Q: A phenylalanine on a helix of the target, GrpE from Pseudomonadota, is touched by all three helices of this 91-residue minibinder. What else makes up the site?

Target: MEHNMATRTIDDGLGELPAGGHKESDQPQATTAERDRLMRALADAENTRRIAERRVQDARQYAIADFARELLQVADNLRRAIDAGSPNPAAKDDDGLLAGVVATDRILTQILKRFGVEEIDALNRPFDPMKHEAVMETDRSDQPPGNIVDVLESGYMLHDRLLRPARVVVAKPPRPQSPPSPQQ

Starting binder: PTEQDKKDMVELRKLVRDKKAEFDELLKQFFAKSPPAAFELSQLIFFMFIDESIAEHAKTGTPKATIEFAKMLLGAFEDMLTRMLGKVLAQ

This is the structural model for those sequences.
């Protein structure tokens, strides 16, 4: 693959830039502009690699999202069973089935948290459409308009990403007052 | 521990192992079109939850009571995994 022409004032190797009109030698070498282009290309390549590595790590971090959503159904059912159940002394079960349900709920919460799945703190907070889904409104006057007055279904984050919104009841704006009455 | 307790513990371990094998096959089907990391991490979470829940119940109950809890828990998860797989196959 011998190059036979004496017209080779450049090398076919990569990393060499076209010669500029500078005080450099007559050899085909990088000029300041050519060196700057090479350094830019190397920086761009490194940035591309970092972005790709970050995307791989993010994919692993969020890989459990679909399965975790299904486990939230279990968390909901455990919470409902606990809320419907009465602690001892109303329970007379020697095997402690309600206590087992409470322990199971705690363990599920702990394991979910270990993998980045955490409950959204919604009650008594301002409604945020990025985290909450308003399914009904109420005329409660003890909360500012737009604040959450009840949580019907818990929401969860997977790390910094929404896994499931909290389904909530929000306070309505107050009804507009009638025109001003006569003074005193 | 009684001889009955030892027998019940053997039964408990066999029950859990056999059900985990069934659940592993259901999980493989659910994740058949998913990246390997999704299956591997979800399997880890799921089996960790099963193991820790049964171990925690065993701290305060007899082996026989723990078997009954395990049957309830594993039955609920079989139902859950069957529903999840049904959704995927319906698409």
């Amino acid at each position: 693959m011998e190059h036979n022409m004496a017209t080779r004032t450049i090398d076919d190797g990569l990393g060499e830039l076209p010669a500029g009109g500078h005080k450099e030698s007559d050899q085909p070498q990088a000029t300041t502009a050519e060196r700057d282009r090479l350094m830019r290309a190397l920086a761009d390549a490194e940035n591309t690699r970092r972005i790709a590595e970050r995307r791989v790590q993010d994919a692993r971090q969020y890989a459990i999202a679909d399965f975790a959503r299904e486990l939230l159904q279990v968390a909901d059912n455990l919470r409902r069973a606990i809320d419907a159940g009465s602690p001892n002394p109303a329970a007379k079960d020697d095997d402690g089935l309600l206590a087992g349900v409470v322990a199971t709920d705690r363990i599920l919460t702990q394991i979910l948290k270990r993998f980045g799945v955490e409950e959204i703190d919604a009650l008594n907070r301002p409604f945020d459409p990025m985290k909450h889904e308003a399914v009904m409104e109420t005329d409660r006057s003890d909360q500012p308009p737009g604040n959450i007055v009840d949580v019907l279904e818990s929401g969860y984050m997977l790390h910094d990403r929404l896994l499931r919104p909290a389904r909530v009841v929000v306070a309505k704006p107050p009804r507009p007052q009638s025109p001003p009455s006569p003074q005193q | 521990p009684t001889e009955q307790d030892k027998k019940d513990m053997v039964e408990l371990r066999k029950l859990v192992r056999d059900k985990k094998a069934e659940f592993d096959e259901l999980l493989k089907q659910f994740f058949a079109k998913s990246p390997p990391a999704a299956f591997e991490l979800s399997q880890l979470i799921f089996f960790m939850f099963i193991d820790e829940s049964i171990a925690e119940h065993a701290k305060t109950g007899t082996p026989k009571a723990t078997i009954e809890f395990a049957k309830m828990l594993l039955g609920a998860f079989e139902d859950m995994l069957t529903r999840m797989l049904g959704k995927v196959l319906a698409q």

A: That residue is GrpE's F67. It belongs to a hydrophobic surface that includes I64, L71, V74, I111 and F115, bordered by the charged R60, E70, R106 and R114. All structures and binding outcomes here come from computation, with no experiment behind them. Each mutant carries replacements in the binder and is compared with the parent, the best design so far.

Q: What does A37K+L41M do?

A: Predicted binding is reduced. On binder helix 2, K37 only grazes target R60 and A63, as alanine does. M41 keeps leucine's contact with target I64 and adds F115, so the contacts don't explain the loss.

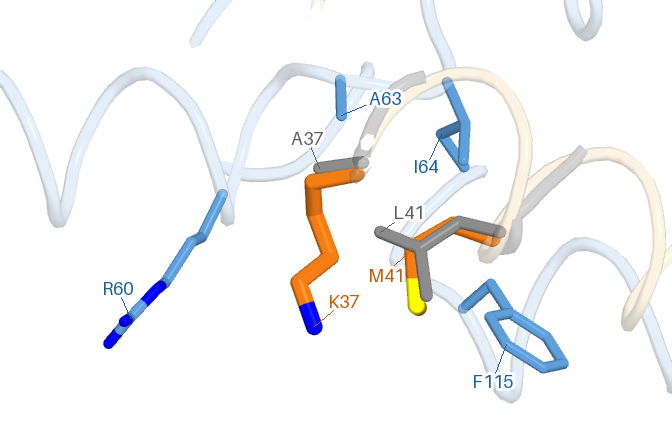
A37K+L41M beside target R60, A63, I64 and F115, with old side chains gray, new ones orange and target residues blue. Here and below, any dashes link polar atoms that lie close in one sampled model; some don't hold up in repeat predictions, and the text doesn't count them.

Q: And F31V+S42V?

A: It greatly reduces predicted binding. In the parent, F31 on helix 1 and S42 on helix 2 both rest against target F67; the mutant has no reliable bound structure. Losing the ring may leave a gap, or branched valine may crowd position 42, but the effects can't be separated.

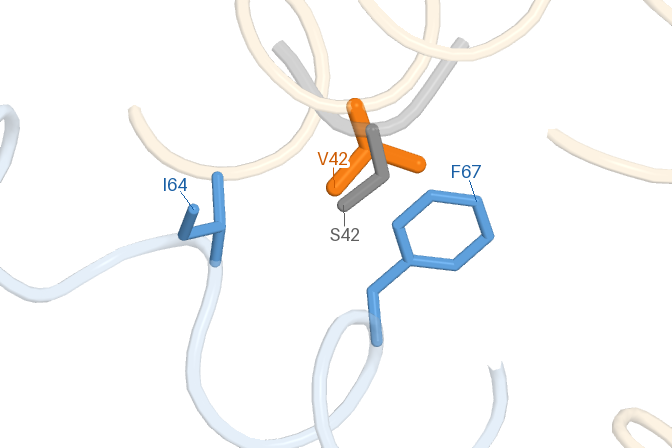
S42V with target I64 and F67.

Q: How does A38R fare?

A: Predicted binding is sharply reduced. The binder's A38, on helix 2, sits against target A63, and with arginine no convincing complex emerges. Facing alanines let helices approach closely, probably leaving little room for a long, charged side chain.

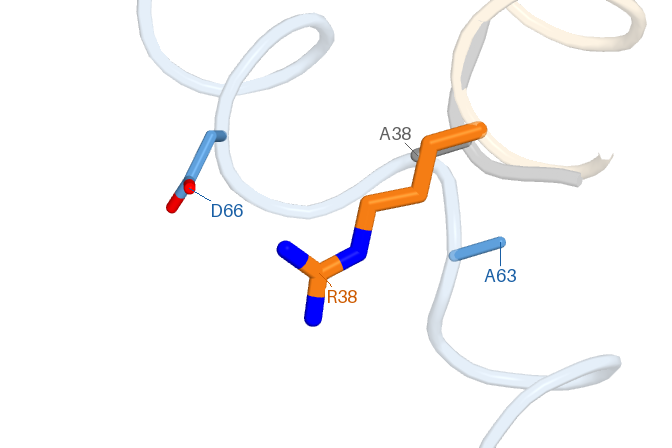
A38R near target A63 and D66.

Q: What about A38L+I45M?

A: Again, predicted binding is greatly reduced, and the binder's placement is uncertain. Leucine may crowd target A63, while flexible methionine may fit target I64 and F115 less snugly than the parent's I45 does. Either could be responsible.

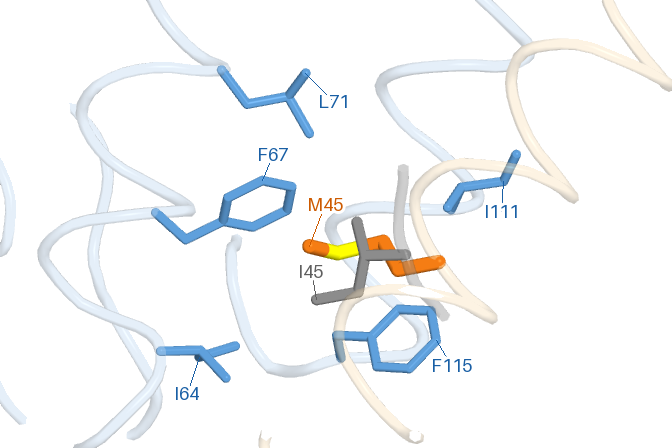
I45M among target I64, F67, L71, I111 and F115.

Q: And A38W alone?

A: Predicted binding is heavily reduced, with no dependable model of the complex. Tryptophan and arginine differ chemically but are both large, which suggests that size is the problem opposite target A63.

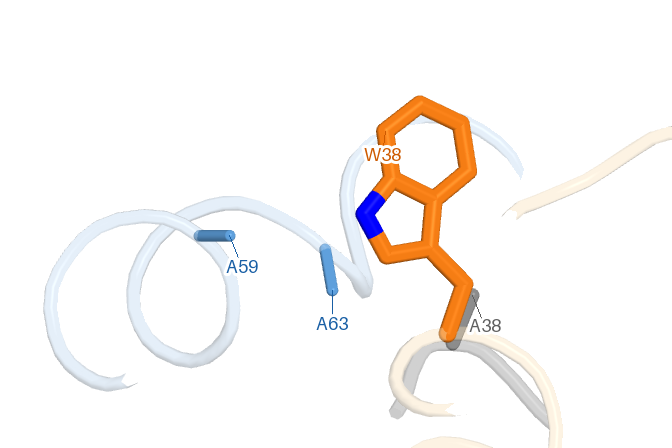
A38W facing target A59 and A63.

Q: What happens with E56P?

A: It reduces predicted binding. The binder's E56, late in helix 2, forms a salt bridge with target R106 and leans on I107. Proline holds neither contact and, lacking a backbone amide hydrogen, may also distort the helix. New contacts from binder F69 to target G100 and binder M80 to target V74 evidently don't compensate.

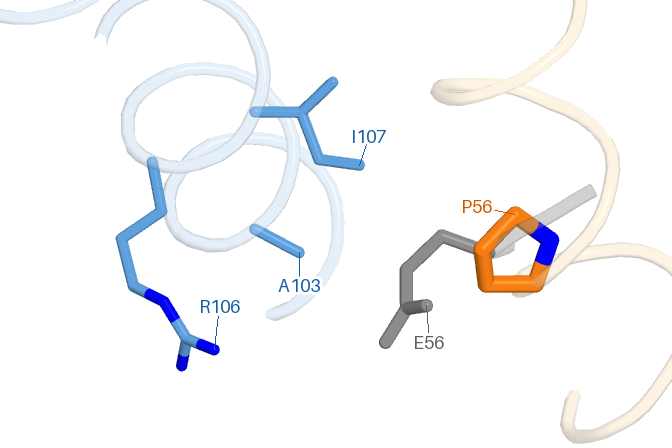
E56P beside target A103, R106 and I107.

Q: How about M48Y?

A: Predicted binding is greatly reduced. The parent's M48, midway along helix 2, lies against target I111 and F115, whereas the mutant can't be placed with confidence. A rigid ring with a polar hydroxyl may suit this hydrophobic patch poorly compared with pliable methionine.

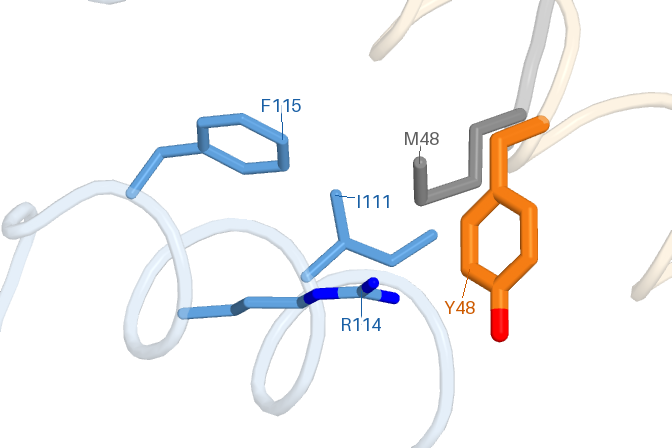
M48Y with target I111, R114 and F115.

Q: What does F49H+M84R give?

A: Strongly reduced predicted binding, and no trustworthy bound arrangement. In the parent, F49 on helix 2 nestles among target T104, I107, L108 and I111, and M84 on helix 3 meets target F67 and E70. Both replacements bring polar groups into largely nonpolar packing, a plausible cost that can't be assigned to either alone.

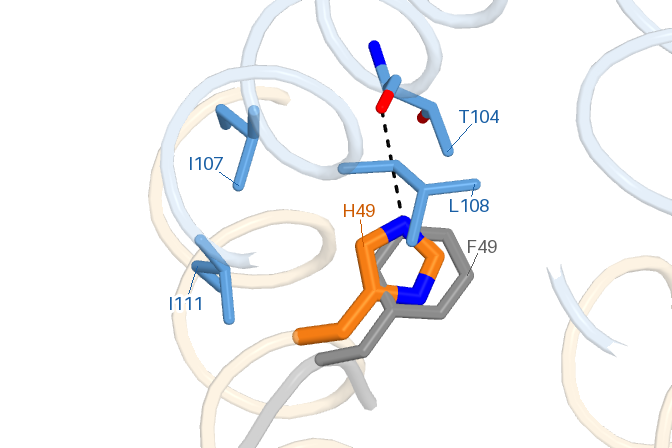
F49H among target T104, I107, L108 and I111.

Q: And F30I+E68K?

A: Predicted binding is improved, and this mutant becomes the parent. Neither position 30 on helix 1 nor 68 on helix 3 holds a steady target contact before or after. Elsewhere, binder L27 loses target F67 and binder A65 loses target D95, so the contacts leave the gain unexplained. Lysine might be more welcome than glutamate near the target's acidic D95, but that is conjecture.

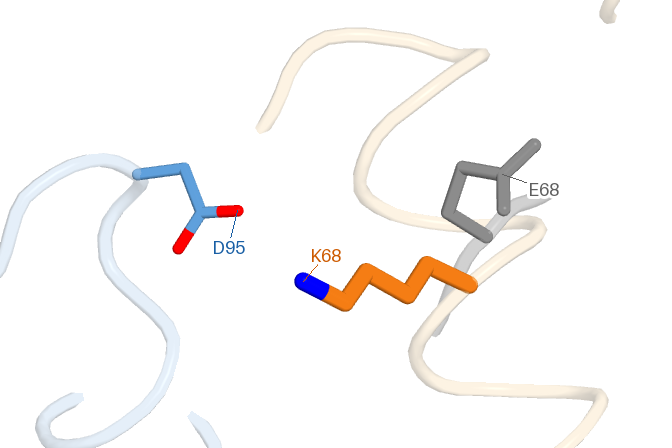
E68K and target D95.

Q: What about A37K+F69H?

A: Predicted binding is essentially unchanged, so the parent stays. On helix 3, F69 only brushes target T104, whereas H69 hydrogen-bonds to it and touches G100 and V101. Meanwhile, this parent's A37 rests on target R60, which K37 merely skims. A gain and a loss may cancel, or both may be minor.

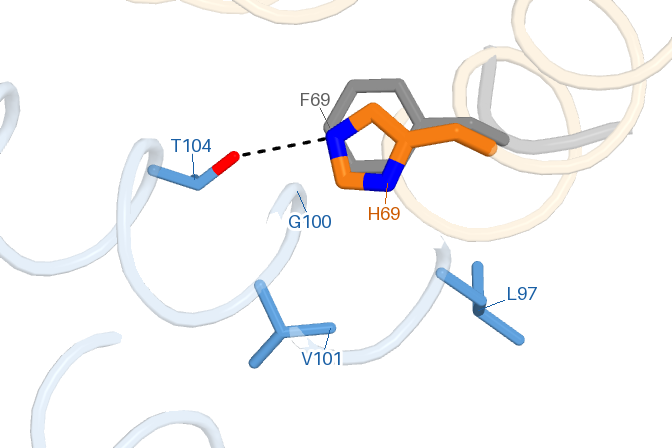
F69H beside target L97, G100, V101 and T104.

Q: How does M48F compare?

A: Predicted binding is reduced. Phenylalanine keeps target I111 but trades F115 for R114, and binder E52 loses its salt bridge to that arginine. Binder A37 also leaves target R60, although binder F69 and M72 pick up target G100 and L97, respectively. Together with M48Y, this suggests that an aromatic ring fits awkwardly here even without a hydroxyl.

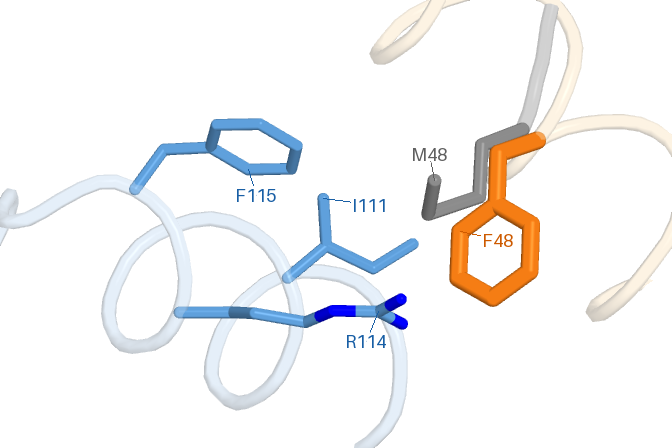
M48F with target I111, R114 and F115.

Q: And F49R+L81N?

A: Predicted binding is severely reduced, leaving no credible bound structure. Arginine would put a charge where the parent's F49 meets target I107, L108 and I111. The binder's L81, on helix 3, hardly reaches target F67, but asparagine there could unsettle the binder's own packing.

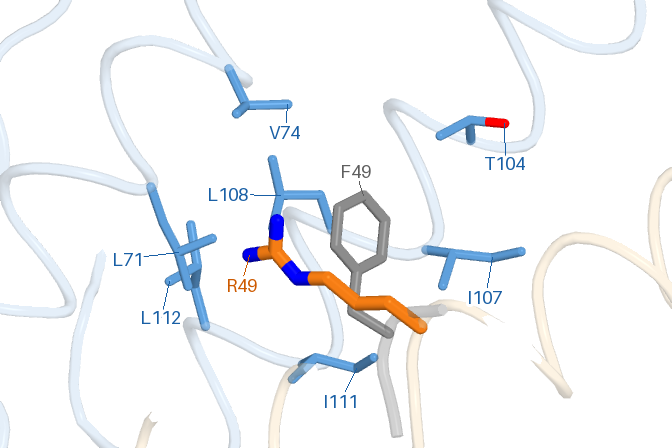
F49R laid onto the parent's pose, near target L71, T104, I107, L108 and I111.

Q: What does R83H do?

A: It leaves predicted binding about the same, and isn't kept. The salt bridge from R83 on helix 3 to target E70 fades to a glancing touch, while binder M72 gains target L97. That bridge seems dispensable, perhaps because binder K87 can also pair with target E70.

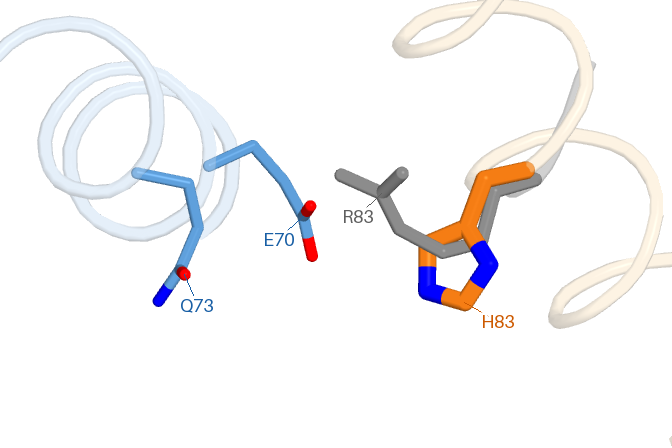
R83H near target E70 and Q73.

Q: What comes of I45S+F77D?

A: Predicted binding is greatly reduced, and the model offers no firm placement. The parent's I45 contacts target I64 and F115, and its F77, on helix 3, contacts target V74. Small, polar serine and charged aspartate presumably strip hydrophobic packing from both helices at once.

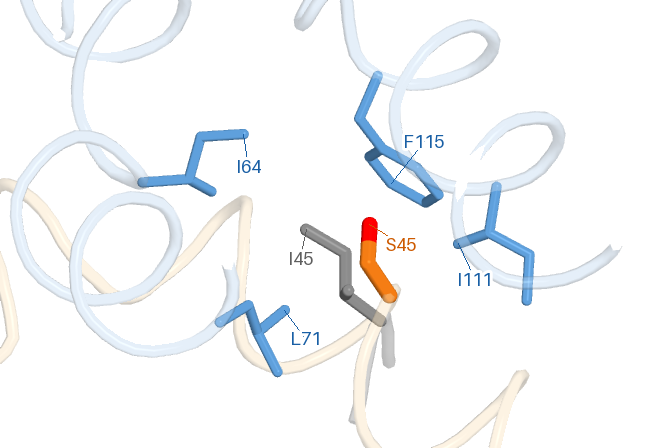
I45S laid onto the parent's pose, with target I64, L71, I111 and F115.

Q: And F46L?

A: This improves predicted binding and is carried forward. Leucine on helix 2 touches target F67 as phenylalanine does, and the neighbouring binder I45 now reaches that ring too. The smaller side chain, still hydrophobic, may let the helix settle more closely.

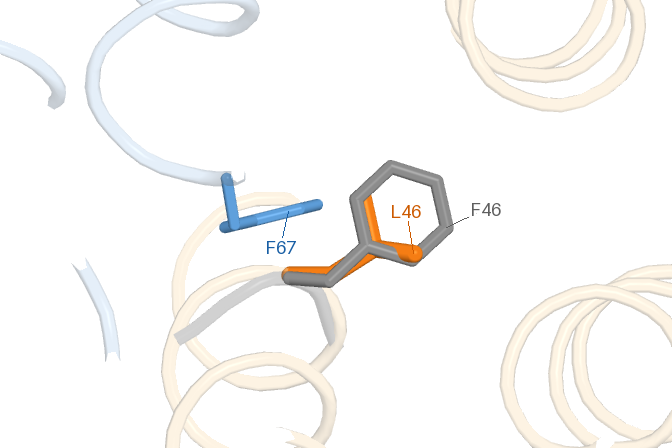
F46L beside target F67.

Q: How about F49I+A76I?

A: Predicted binding is improved, giving a new parent. I49 retains target L108 and I111, gives up T104 and I107, and adds L71. On helix 3, I76 reaches target V74, where alanine has no lasting contact. Elsewhere, binder E40 forms a salt bridge with target R60, binder E52 meets target I107, and binder S53 hydrogen-bonds to target T104, while binder F77 loses target L71. The interface appears to repack broadly, and neither replacement can take sole credit.

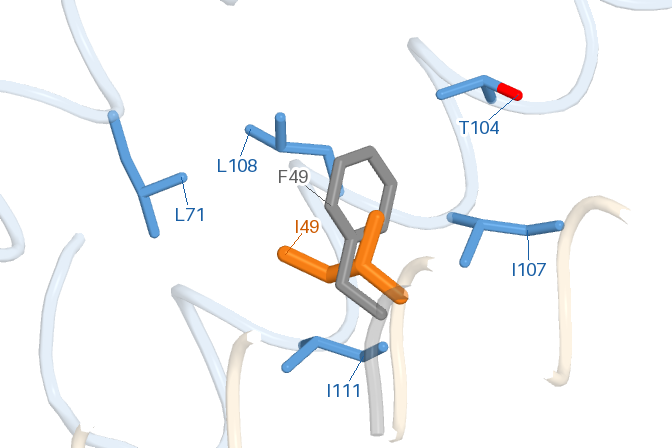
F49I among target L71, T104, I107, L108 and I111.

Q: What happens with A37M+S42W?

A: Predicted binding is reduced. M37 stays against target R60. W42 keeps serine's contact with target F67, adds E70 and hydrogen-bonds to the backbone of A63, and binder L41 gains target F115. However, binder A38 loses target A63, binder I45 loses target I64, and the salt bridge from binder E40 to target R60 breaks. Tryptophan may wedge the helices apart, though methionine could contribute.

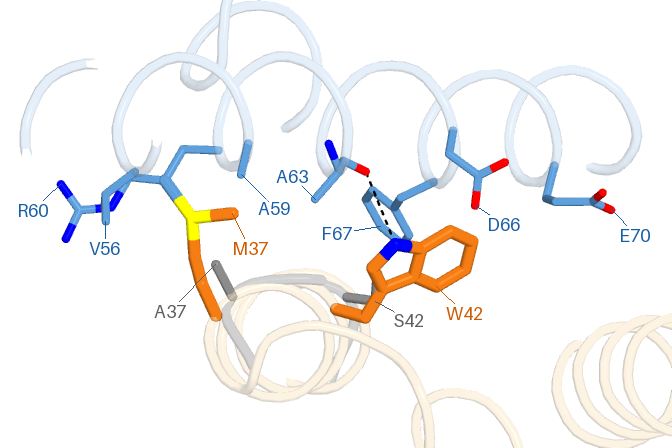
A37M+S42W with target R60, A63, D66, F67 and E70.

Q: And K7P+V16I?

A: Predicted binding is effectively unchanged, and the parent is retained. Both positions lie on helix 1 and have no steady contact with GrpE in either version, which probably explains the indifference.

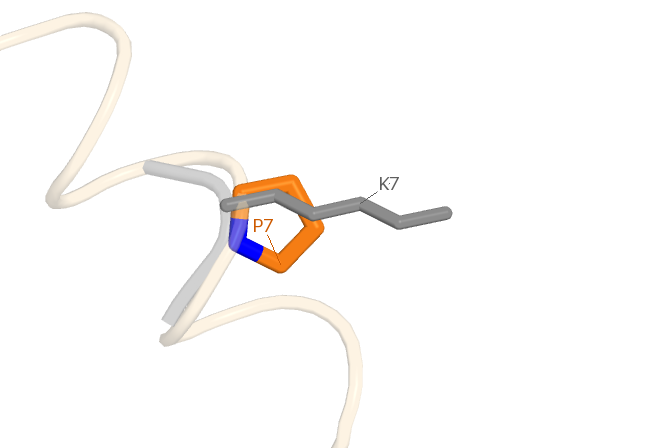
K7P, with no target residue close enough to be drawn.

Q: Which design is best overall?

A: The one carrying F30I+F46L+F49I+E68K+A76I. Its predicted binding is greatly improved over the start, and its interface is modelled with confidence.

Final binder: PTEQDKKDMVELRKLVRDKKAEFDELLKQIFAKSPPAAFELSQLILFMIIDESIAEHAKTGTPKATIKFAKMLLGIFEDMLTRMLGKVLAQ

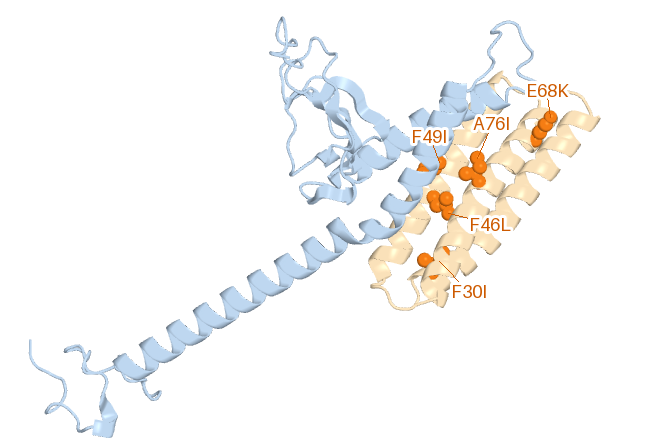
The whole final complex, with the target pale blue, the binder pale orange and side chains that differ from the start as orange spheres.

Q: So what does this target want from a binder?

A: The predictions favor a closely fitted hydrophobic centre. Binder F31, I45, L46, M80 and M84 gather around target F67. Binder M48 covers target I111 and F115, and is preferred to either aromatic replacement. Leucine does better than phenylalanine at binder position 46, and isoleucines at 49 and 76 are favored as a pair, reaching target L71 and V74. Small side chains appear to suit binder positions 38 and 42, with the clearer evidence at 38.

Around the rim of the final model, binder E40, E52 and E56 pair with target R60, R114 and R106, respectively, and binder K68 and K87 with target D95 and E70.

The predictions argue against bulk at binder position 38, rings at 48 and proline at 56. Paired replacements also caution against polar or charged residues at 45, 49, 77 and 84. Extra contacts alone don't ensure better predicted binding, so judge a new side chain by what its neighbours lose as well as by what it touches.